# Substitutions in a minibinder against a Rhodococcus DUF3168 protein

The target, a DUF3168 domain-containing protein from Rhodococcus: MSALVVPHPAQAVAITAVTERLPTEYANAWVAGEIPDKRRPLMVRITRIPGGGVPHHGATDHANYIVECWAADEPAAERFSTYIGALWRSLPGQWAAGAFIRYAKCTAAYSWPDPDQSRHDQARWQFTAELDIKVD

The starting binder, 76 residues long: MERFDIKDDESYDKVMDVIEEIQKKNGPVSKSAPDDEDYILVVKFANGSYMYIPDVGSYANEEDFKAFLELLKSLQ

Folding the sequences together gives this model.
Amino acid sequence: MSALVVPHPAQAVAITAVTERLPTEYANAWVAGEIPDKRRPLMVRITRIPGGGVPHHGATDHANYIVECWAADEPAAERFSTYIGALWRSLPGQWAAGAFIRYAKCTAAYSWPDPDQSRHDQARWQFTAELDIKVD
Amino acid sequence: MERFDIKDDESYDKVMDVIEEIQKKNGPVSKSAPDDEDYILVVKFANGSYMYIPDVGSYANEEDFKAFLELLKSLQ
Repeated sequence: MSALVVPHPAQAVAITAVTERLPTEYANAWVAGEIPDKRRPLMVRITRIPGGGVPHHGATDHANYIVECWAADEPAAERFSTYIGALWRSLPGQWAAGAFIRYAKCTAAYSWPDPDQSRHDQARWQFTAELDIKVD
Repeated sequence: MERFDIKDDESYDKVMDVIEEIQKKNGPVSKSAPDDEDYILVVKFANGSYMYIPDVGSYANEEDFKAFLELLKSLQ
């Protein structure tokens, strides 16, 4: 029996890729698949969403995501999310969580008011994104 | 700093194949954010992505880096 070819956990790859590459300015940002119980001044939630491809014969796993970025106010959230988007577009040719990232793309970030914002005073900006992750 | 502009998918695939193999044997390269001006190499791809290399040591070794540069030059 041939060995199974199992794609890497795409959400873990994206979270690790961003977390490991944060600049000094954003080094304390929370980056995960869920928001922490105690909110941080800067947070990124990366959620895998439908619409990705299906791997074939050792090719790539195509994963789609929504990336949500929180900061203190609208200008700060725009800057932060714009930066995370630029970081995302720099991922091709890099490894994260044991996986090679072959392609990365994202949309421009936009303001998406968080229903809880009145209690936390944080702004949310978000974008959709893609990674092609080498299988194997 | 050197700058390259890779304009087609076949060239993109060649670049990614070489990068994957080099980093597999020499270890992953950590990159700074796109706004860091200390890069020695910037590669722009027609698909809107970029590759930034801050120094040879973060890439791998000098021989592999030189071979990679020659590939990029051949694709211009």

The site includes the target's helical Arg89 and Ser90, a largely nonpolar patch of Pro92, Gly93, Trp95 and Phe100, and the strand residues Arg102, Tyr103 and Lys134. The binder meets it with its first helix, its third strand and several loops. All structures and binding outcomes here are computed, not measured.

Each mutant is made from the current lead, the best design so far, and compared with it.

## 1. I19E

The binder's Ile19, in the first helix, rests against target Gly93 and Phe100. How does binding shift, if at all, with I19E?

Predicted binding shifts sharply downward, and no reliable pose emerges. A carboxylate is probably costly to bury against this nonpolar surface.

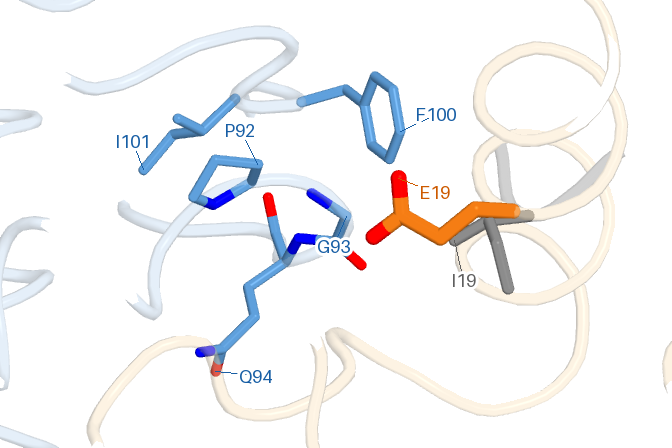
I19E is laid onto the earlier pose near target Gly93 and Phe100, with the old side chain gray, the new one orange and target residues blue. These views use one predicted model apiece and draw its polar contacts as dashes; the text counts only contacts that most of the models share.

## 2. Y12F

On the same helix, Tyr12 touches target Arg102 and Tyr103 and hydrogen-bonds to the former's backbone. True or false: Y12F boosts affinity?

False; predicted affinity stays about level. Phe12 keeps only the contact with target Tyr103, suggesting that the hydroxyl's bond contributes little. The starting design remains the current lead.

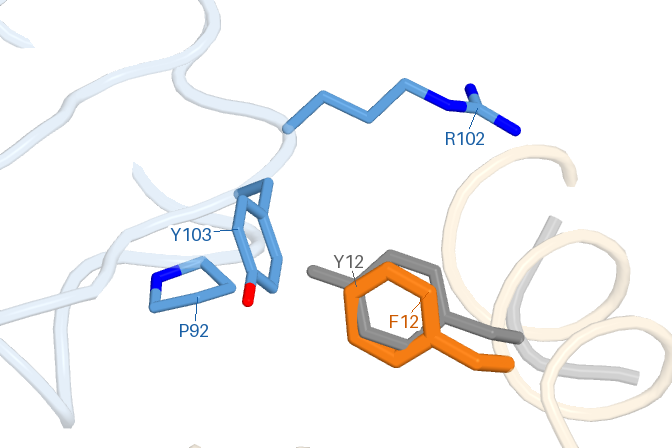
Y12F is shown with target Pro92, Arg102 and Tyr103.

## 3. S32N

The binder's Ser32 sits in a loop, without lasting contact with the target. Would S32N count as an affinity-maturing change?

Yes, it is predicted to mature affinity, and this mutant becomes the current lead. Asn32 makes no lasting contact either. Elsewhere, binder Tyr50 gains a hydrogen bond to the target's Ala86 backbone and a contact with its Ser90, while binder Ala33 leaves target Tyr83. The benefit may be indirect.

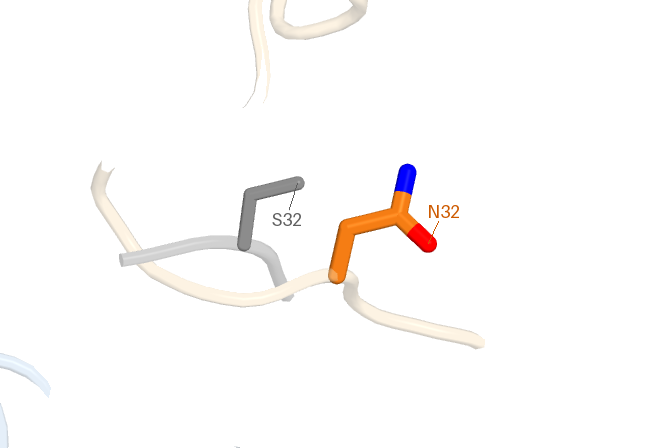
S32N is shown with no target residue near enough to draw.

## 4. K24L+K31D+P34Y

The binder's helical Lys24 lies against target Trp95, near the like charge of target Lys134. Its loop residues Lys31 and Pro34 touch target Gln94 and Leu87, respectively. Which way, if any, does K24L+K31D+P34Y move binding?

Modelled binding moves far downward. With no dependable pose and three simultaneous substitutions, the damage cannot be assigned to any one.

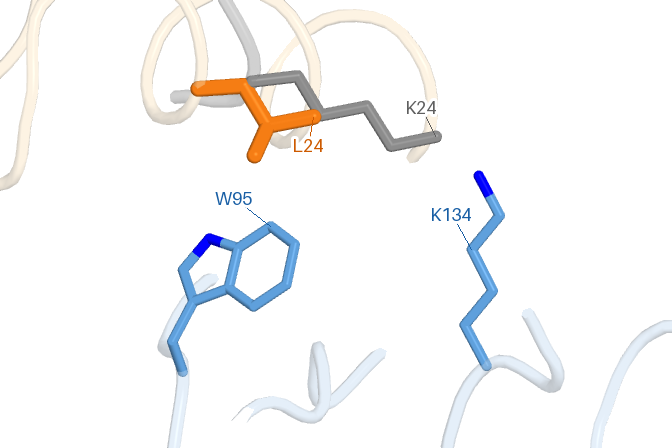
K24L is shown with target Trp95 and Lys134.

## 5. A33D

In the current lead, loop residue Ala33 touches target Pro23. Is it true that A33D raises affinity?

No; computed affinity drops steeply, and the binder's placement becomes uncertain. A spot that accepts a methyl group may leave too little room or water for a charged side chain.

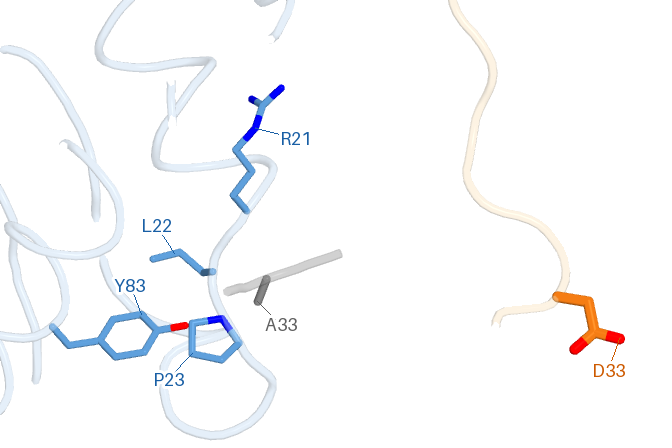
A33D is laid onto the earlier pose near target Arg21, Leu22, Pro23 and Tyr83.

## 6. Q23R+D35A+Y50V

The binder's helical Gln23 hydrogen-bonds to the target's Trp95 and Gly93 backbone, and its loop residue Asp35 grazes target Tyr83. Its third-strand Tyr50 bonds to the backbones of target Ala86 and Arg89 and lies against Arg89 and Ser90. Does Q23R+D35A+Y50V mature affinity?

No, it erodes predicted affinity. The pose shifts: Arg23 keeps the bond to target Gly93 but not to Trp95, while Ala35 and Val50 hold no contact. Losing the ring at position 50 may matter, but its effect is not isolated.

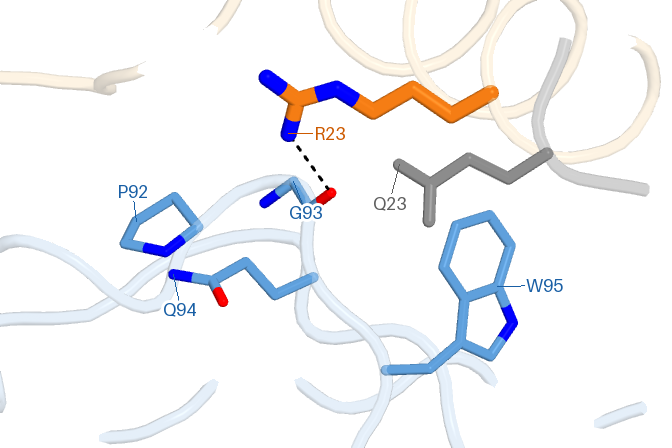
Q23R is shown with target Gly93, Gln94 and Trp95.

## 7. Y50F

The binder's Tyr50 lies along target Arg89 and Ser90 and bonds to the backbones of target Ala86 and Arg89. Y50F removes only its hydroxyl. Does binding shift?

Predicted binding hardly shifts, and the current lead stays. Phe50 only brushes target Arg89 and Ser90, while binder Met16 gains contact with target Gly93. The ring alone seems sufficient in this background.

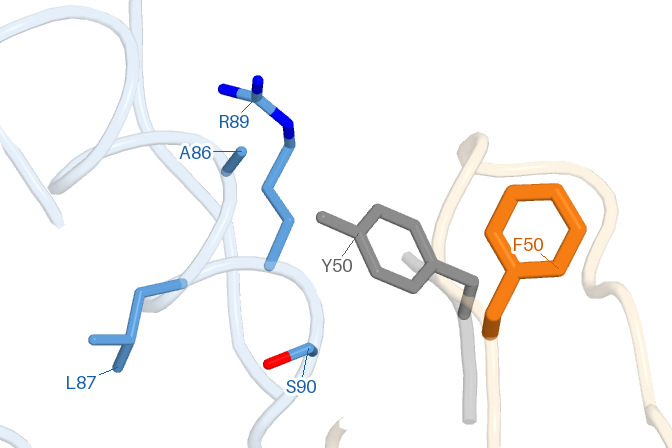
Y50F is shown with target Ala86, Arg89 and Ser90.

## 8. D17W

Asp17, in the binder's first helix, forms a salt bridge with target Arg102. True or false: D17W strengthens binding?

False; expected affinity falls a long way, leaving no trustworthy pose. Lost charge pairing is a likely cause, though the indole's bulk may also interfere.

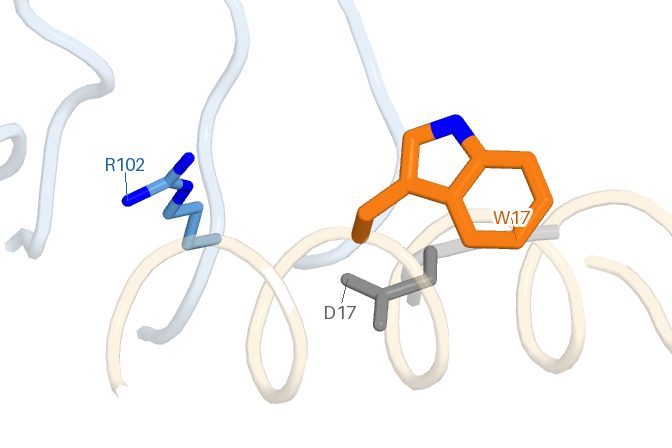
D17W is shown with target Arg102.

## 9. Y12R+Y39F+Y50F

The binder's Tyr12 bonds to the target's Arg102 backbone and touches its Tyr103. Binder Tyr39, in a loop, has no stable contact, and Tyr50 engages target Ala86, Arg89 and Ser90. Is Y12R+Y39F+Y50F affinity-maturing?

Yes, modelled affinity improves, making this the current lead. Arg12 touches target Tyr103, and Phe50 keeps its hold on target Arg89 and Ser90. Binder Phe45 gains contacts with target Pro92 and Tyr103, and binder Asn47 bonds to the target's Ala104 backbone. Since Y50F alone is neutral, the gain probably involves Y12R, Y39F or both.

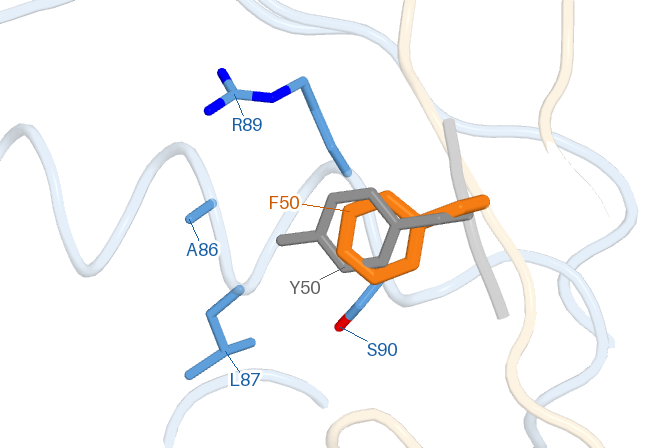
Y50F is shown with target Ala86, Leu87, Arg89 and Ser90.

## 10. F50Y

The binder's Phe50 rests on target Arg89 and Ser90, sharing a backbone hydrogen bond with Arg89. How does binding respond to F50Y?

Predicted binding shifts upward, and this mutant takes over as the current lead. Tyr50 keeps those contacts and regains the bond to the target's Ala86 backbone. That bond plausibly helps, although the tie in mutant 7 suggests that its value depends on the surrounding sequence.

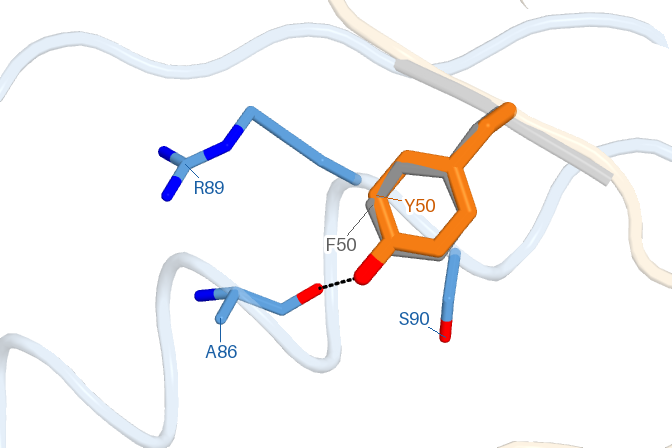
F50Y is shown with target Ala86, Arg89 and Ser90.

## 11. F45L

Phe45, in the binder's second strand, spans target Pro92 and Tyr103. True or false: F45L increases affinity?

False; computed affinity goes down sharply. Leu45 reaches only target Tyr103, the pose moves, and binder Asn47 loses its hydrogen bonds to that tyrosine. Binder Glu20 also loses its salt bridge to target Arg102. The broader ring probably keeps the binder seated.

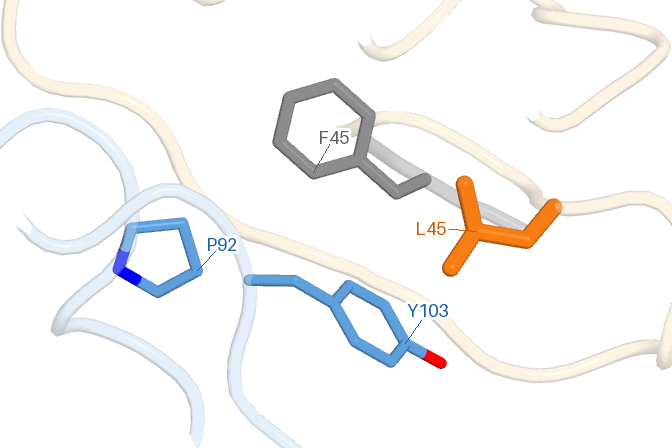
F45L is shown with target Pro92 and Tyr103.

## 12. R12I

The binder's Arg12 leans on target Tyr103. Would R12I mature affinity?

No, predicted affinity erodes severely. Ile12 still touches target Tyr103, so the contacts do not explain the loss. One possibility is that a β-branched side chain suits this helix poorly.

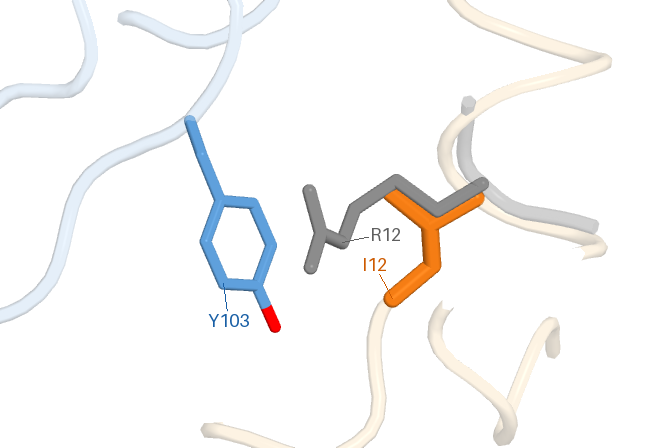
R12I is shown with target Tyr103.

## 13. S49M

Ser49, in the binder's third strand, nestles against target Arg89 and Pro92 and bonds to the target's Ala104 backbone. What does S49M do to binding?

Modelled binding shifts far downward. Met49 touches target Arg89, Pro92, Tyr103 and Ala104 but lacks the hydrogen bond. Binder Phe45 loses its contacts, and binder Asn47 loses a backbone bond to target Tyr103. The longer side chain appears to crowd out its neighbours.

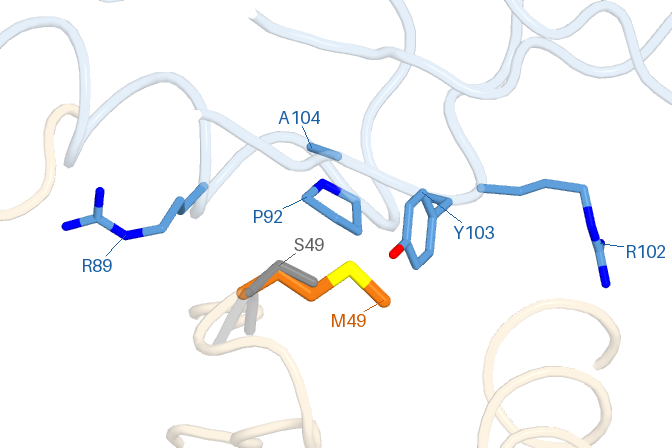
S49M is shown with target Arg89, Pro92, Tyr103 and Ala104.

## 14. M16L

The binder's helical Met16 contacts target Pro92, Phe100 and Arg102. True or false: M16L improves affinity?

False; expected affinity stays roughly level, and the current lead keeps methionine. Leu16 retains target Phe100 and Arg102 but not Pro92, and binder Ser49 loses its bond to target Ala104. A similarly sized hydrophobic residue seems adequate.

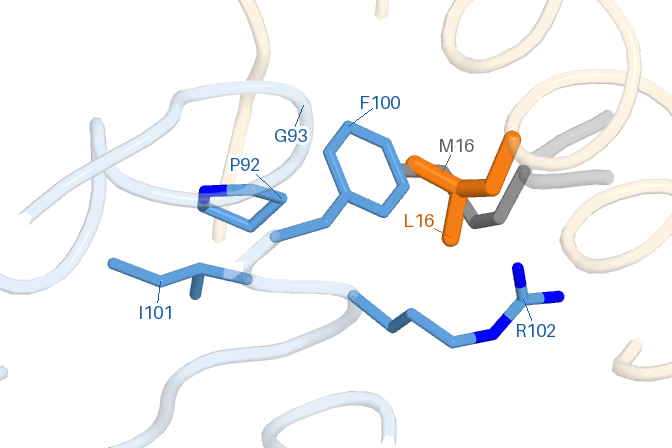
M16L is shown with target Pro92, Phe100 and Arg102.

## 15. Q23R+G48Q+Y50H

The binder's Gln23 bonds to target Gly93 and Trp95. In its third strand, Gly48 skims target Arg89, and Tyr50 holds target Ala86, Arg89 and Ser90. Does Q23R+G48Q+Y50H qualify as affinity-maturing?

No, it greatly erodes computed affinity. In a shifted pose, Arg23 lacks the bond to target Trp95, Gln48 grazes target Lys105, and His50 makes no lasting contact. This echoes mutant 6, but both combine Q23R with losing Tyr50, so the cause remains unresolved.

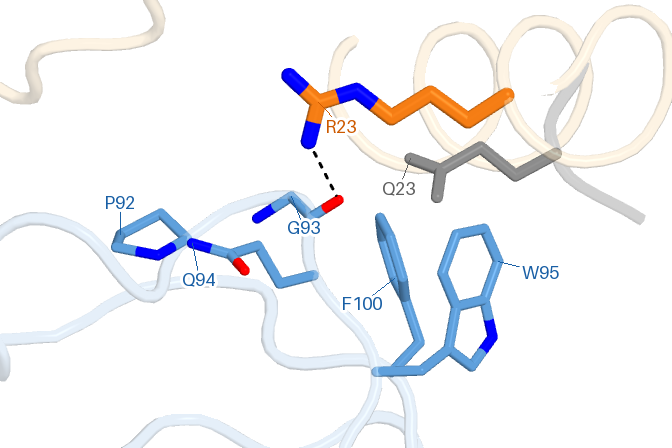
Q23R is shown with target Gly93, Trp95 and Phe100.

## 16. R12V

The binder's Arg12 lies against target Tyr103. How, if at all, does binding change with R12V?

Predicted binding drops steeply. Val12 still touches target Tyr103, but farther along the helix, binder Glu20 and Gln23 lose hold of target Trp95. As with isoleucine, β-branching may disturb the helix or its seating.

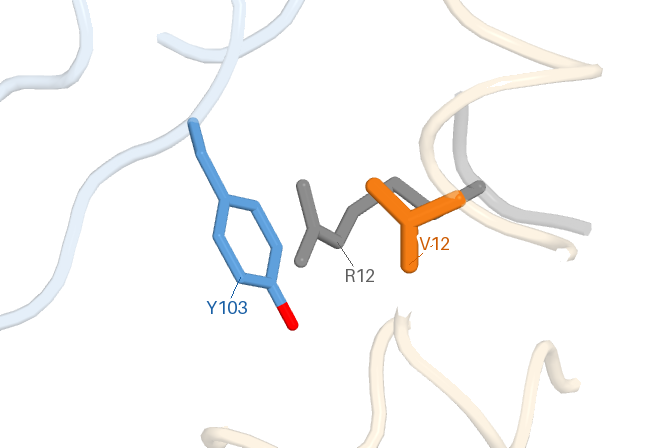
R12V is shown with target Tyr103.

## The resulting design and what the target favors

The best design is mutant 10, which carries Y12R+S32N+Y39F and is predicted to bind far better than the start, with a confidently modelled interface.

Its sequence: MERFDIKDDESRDKVMDVIEEIQKKNGPVSKNAPDDEDFILVVKFANGSYMYIPDVGSYANEEDFKAFLELLKSLQ

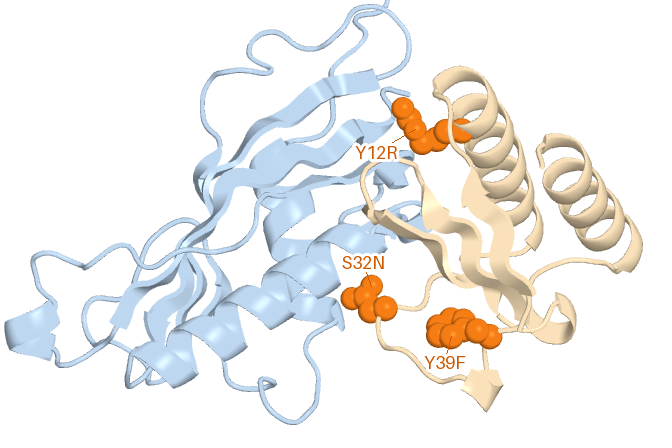
The final complex shows the target in pale blue and the binder in pale orange, with the side chains changed by Y12R+S32N+Y39F as orange spheres.

Along the binder's first helix, the predictions favor acidic side chains facing the target's positive charges. Asp13, Asp17 and Glu20 pair with target Arg102, and Glu20 also with target Lys134, though only Asp17 is tested. Binder position 16 accepts methionine or leucine against target Phe100, and Gln23 bonds to target Gly93 and Trp95. Position 12 carries arginine against target Tyr103 and fares far worse with isoleucine or valine.

On the binder's strands, the predictions favor an aromatic Phe45 across target Pro92 and Tyr103, a small, hydrogen-bonding Ser49, and Tyr50 along the target's helix. In its loops, Asn47 bonds to target Tyr103 and Ala104, and Asn32 reaches target Arg21 and Gln94 in the final model.

The predictions disfavor acidic residues at binder positions 19 and 33, tryptophan at 17, leucine at 45 and extra bulk at 49. They also disfavor K24L+K31D+P34Y and both combinations that join Q23R with replacement of Tyr50.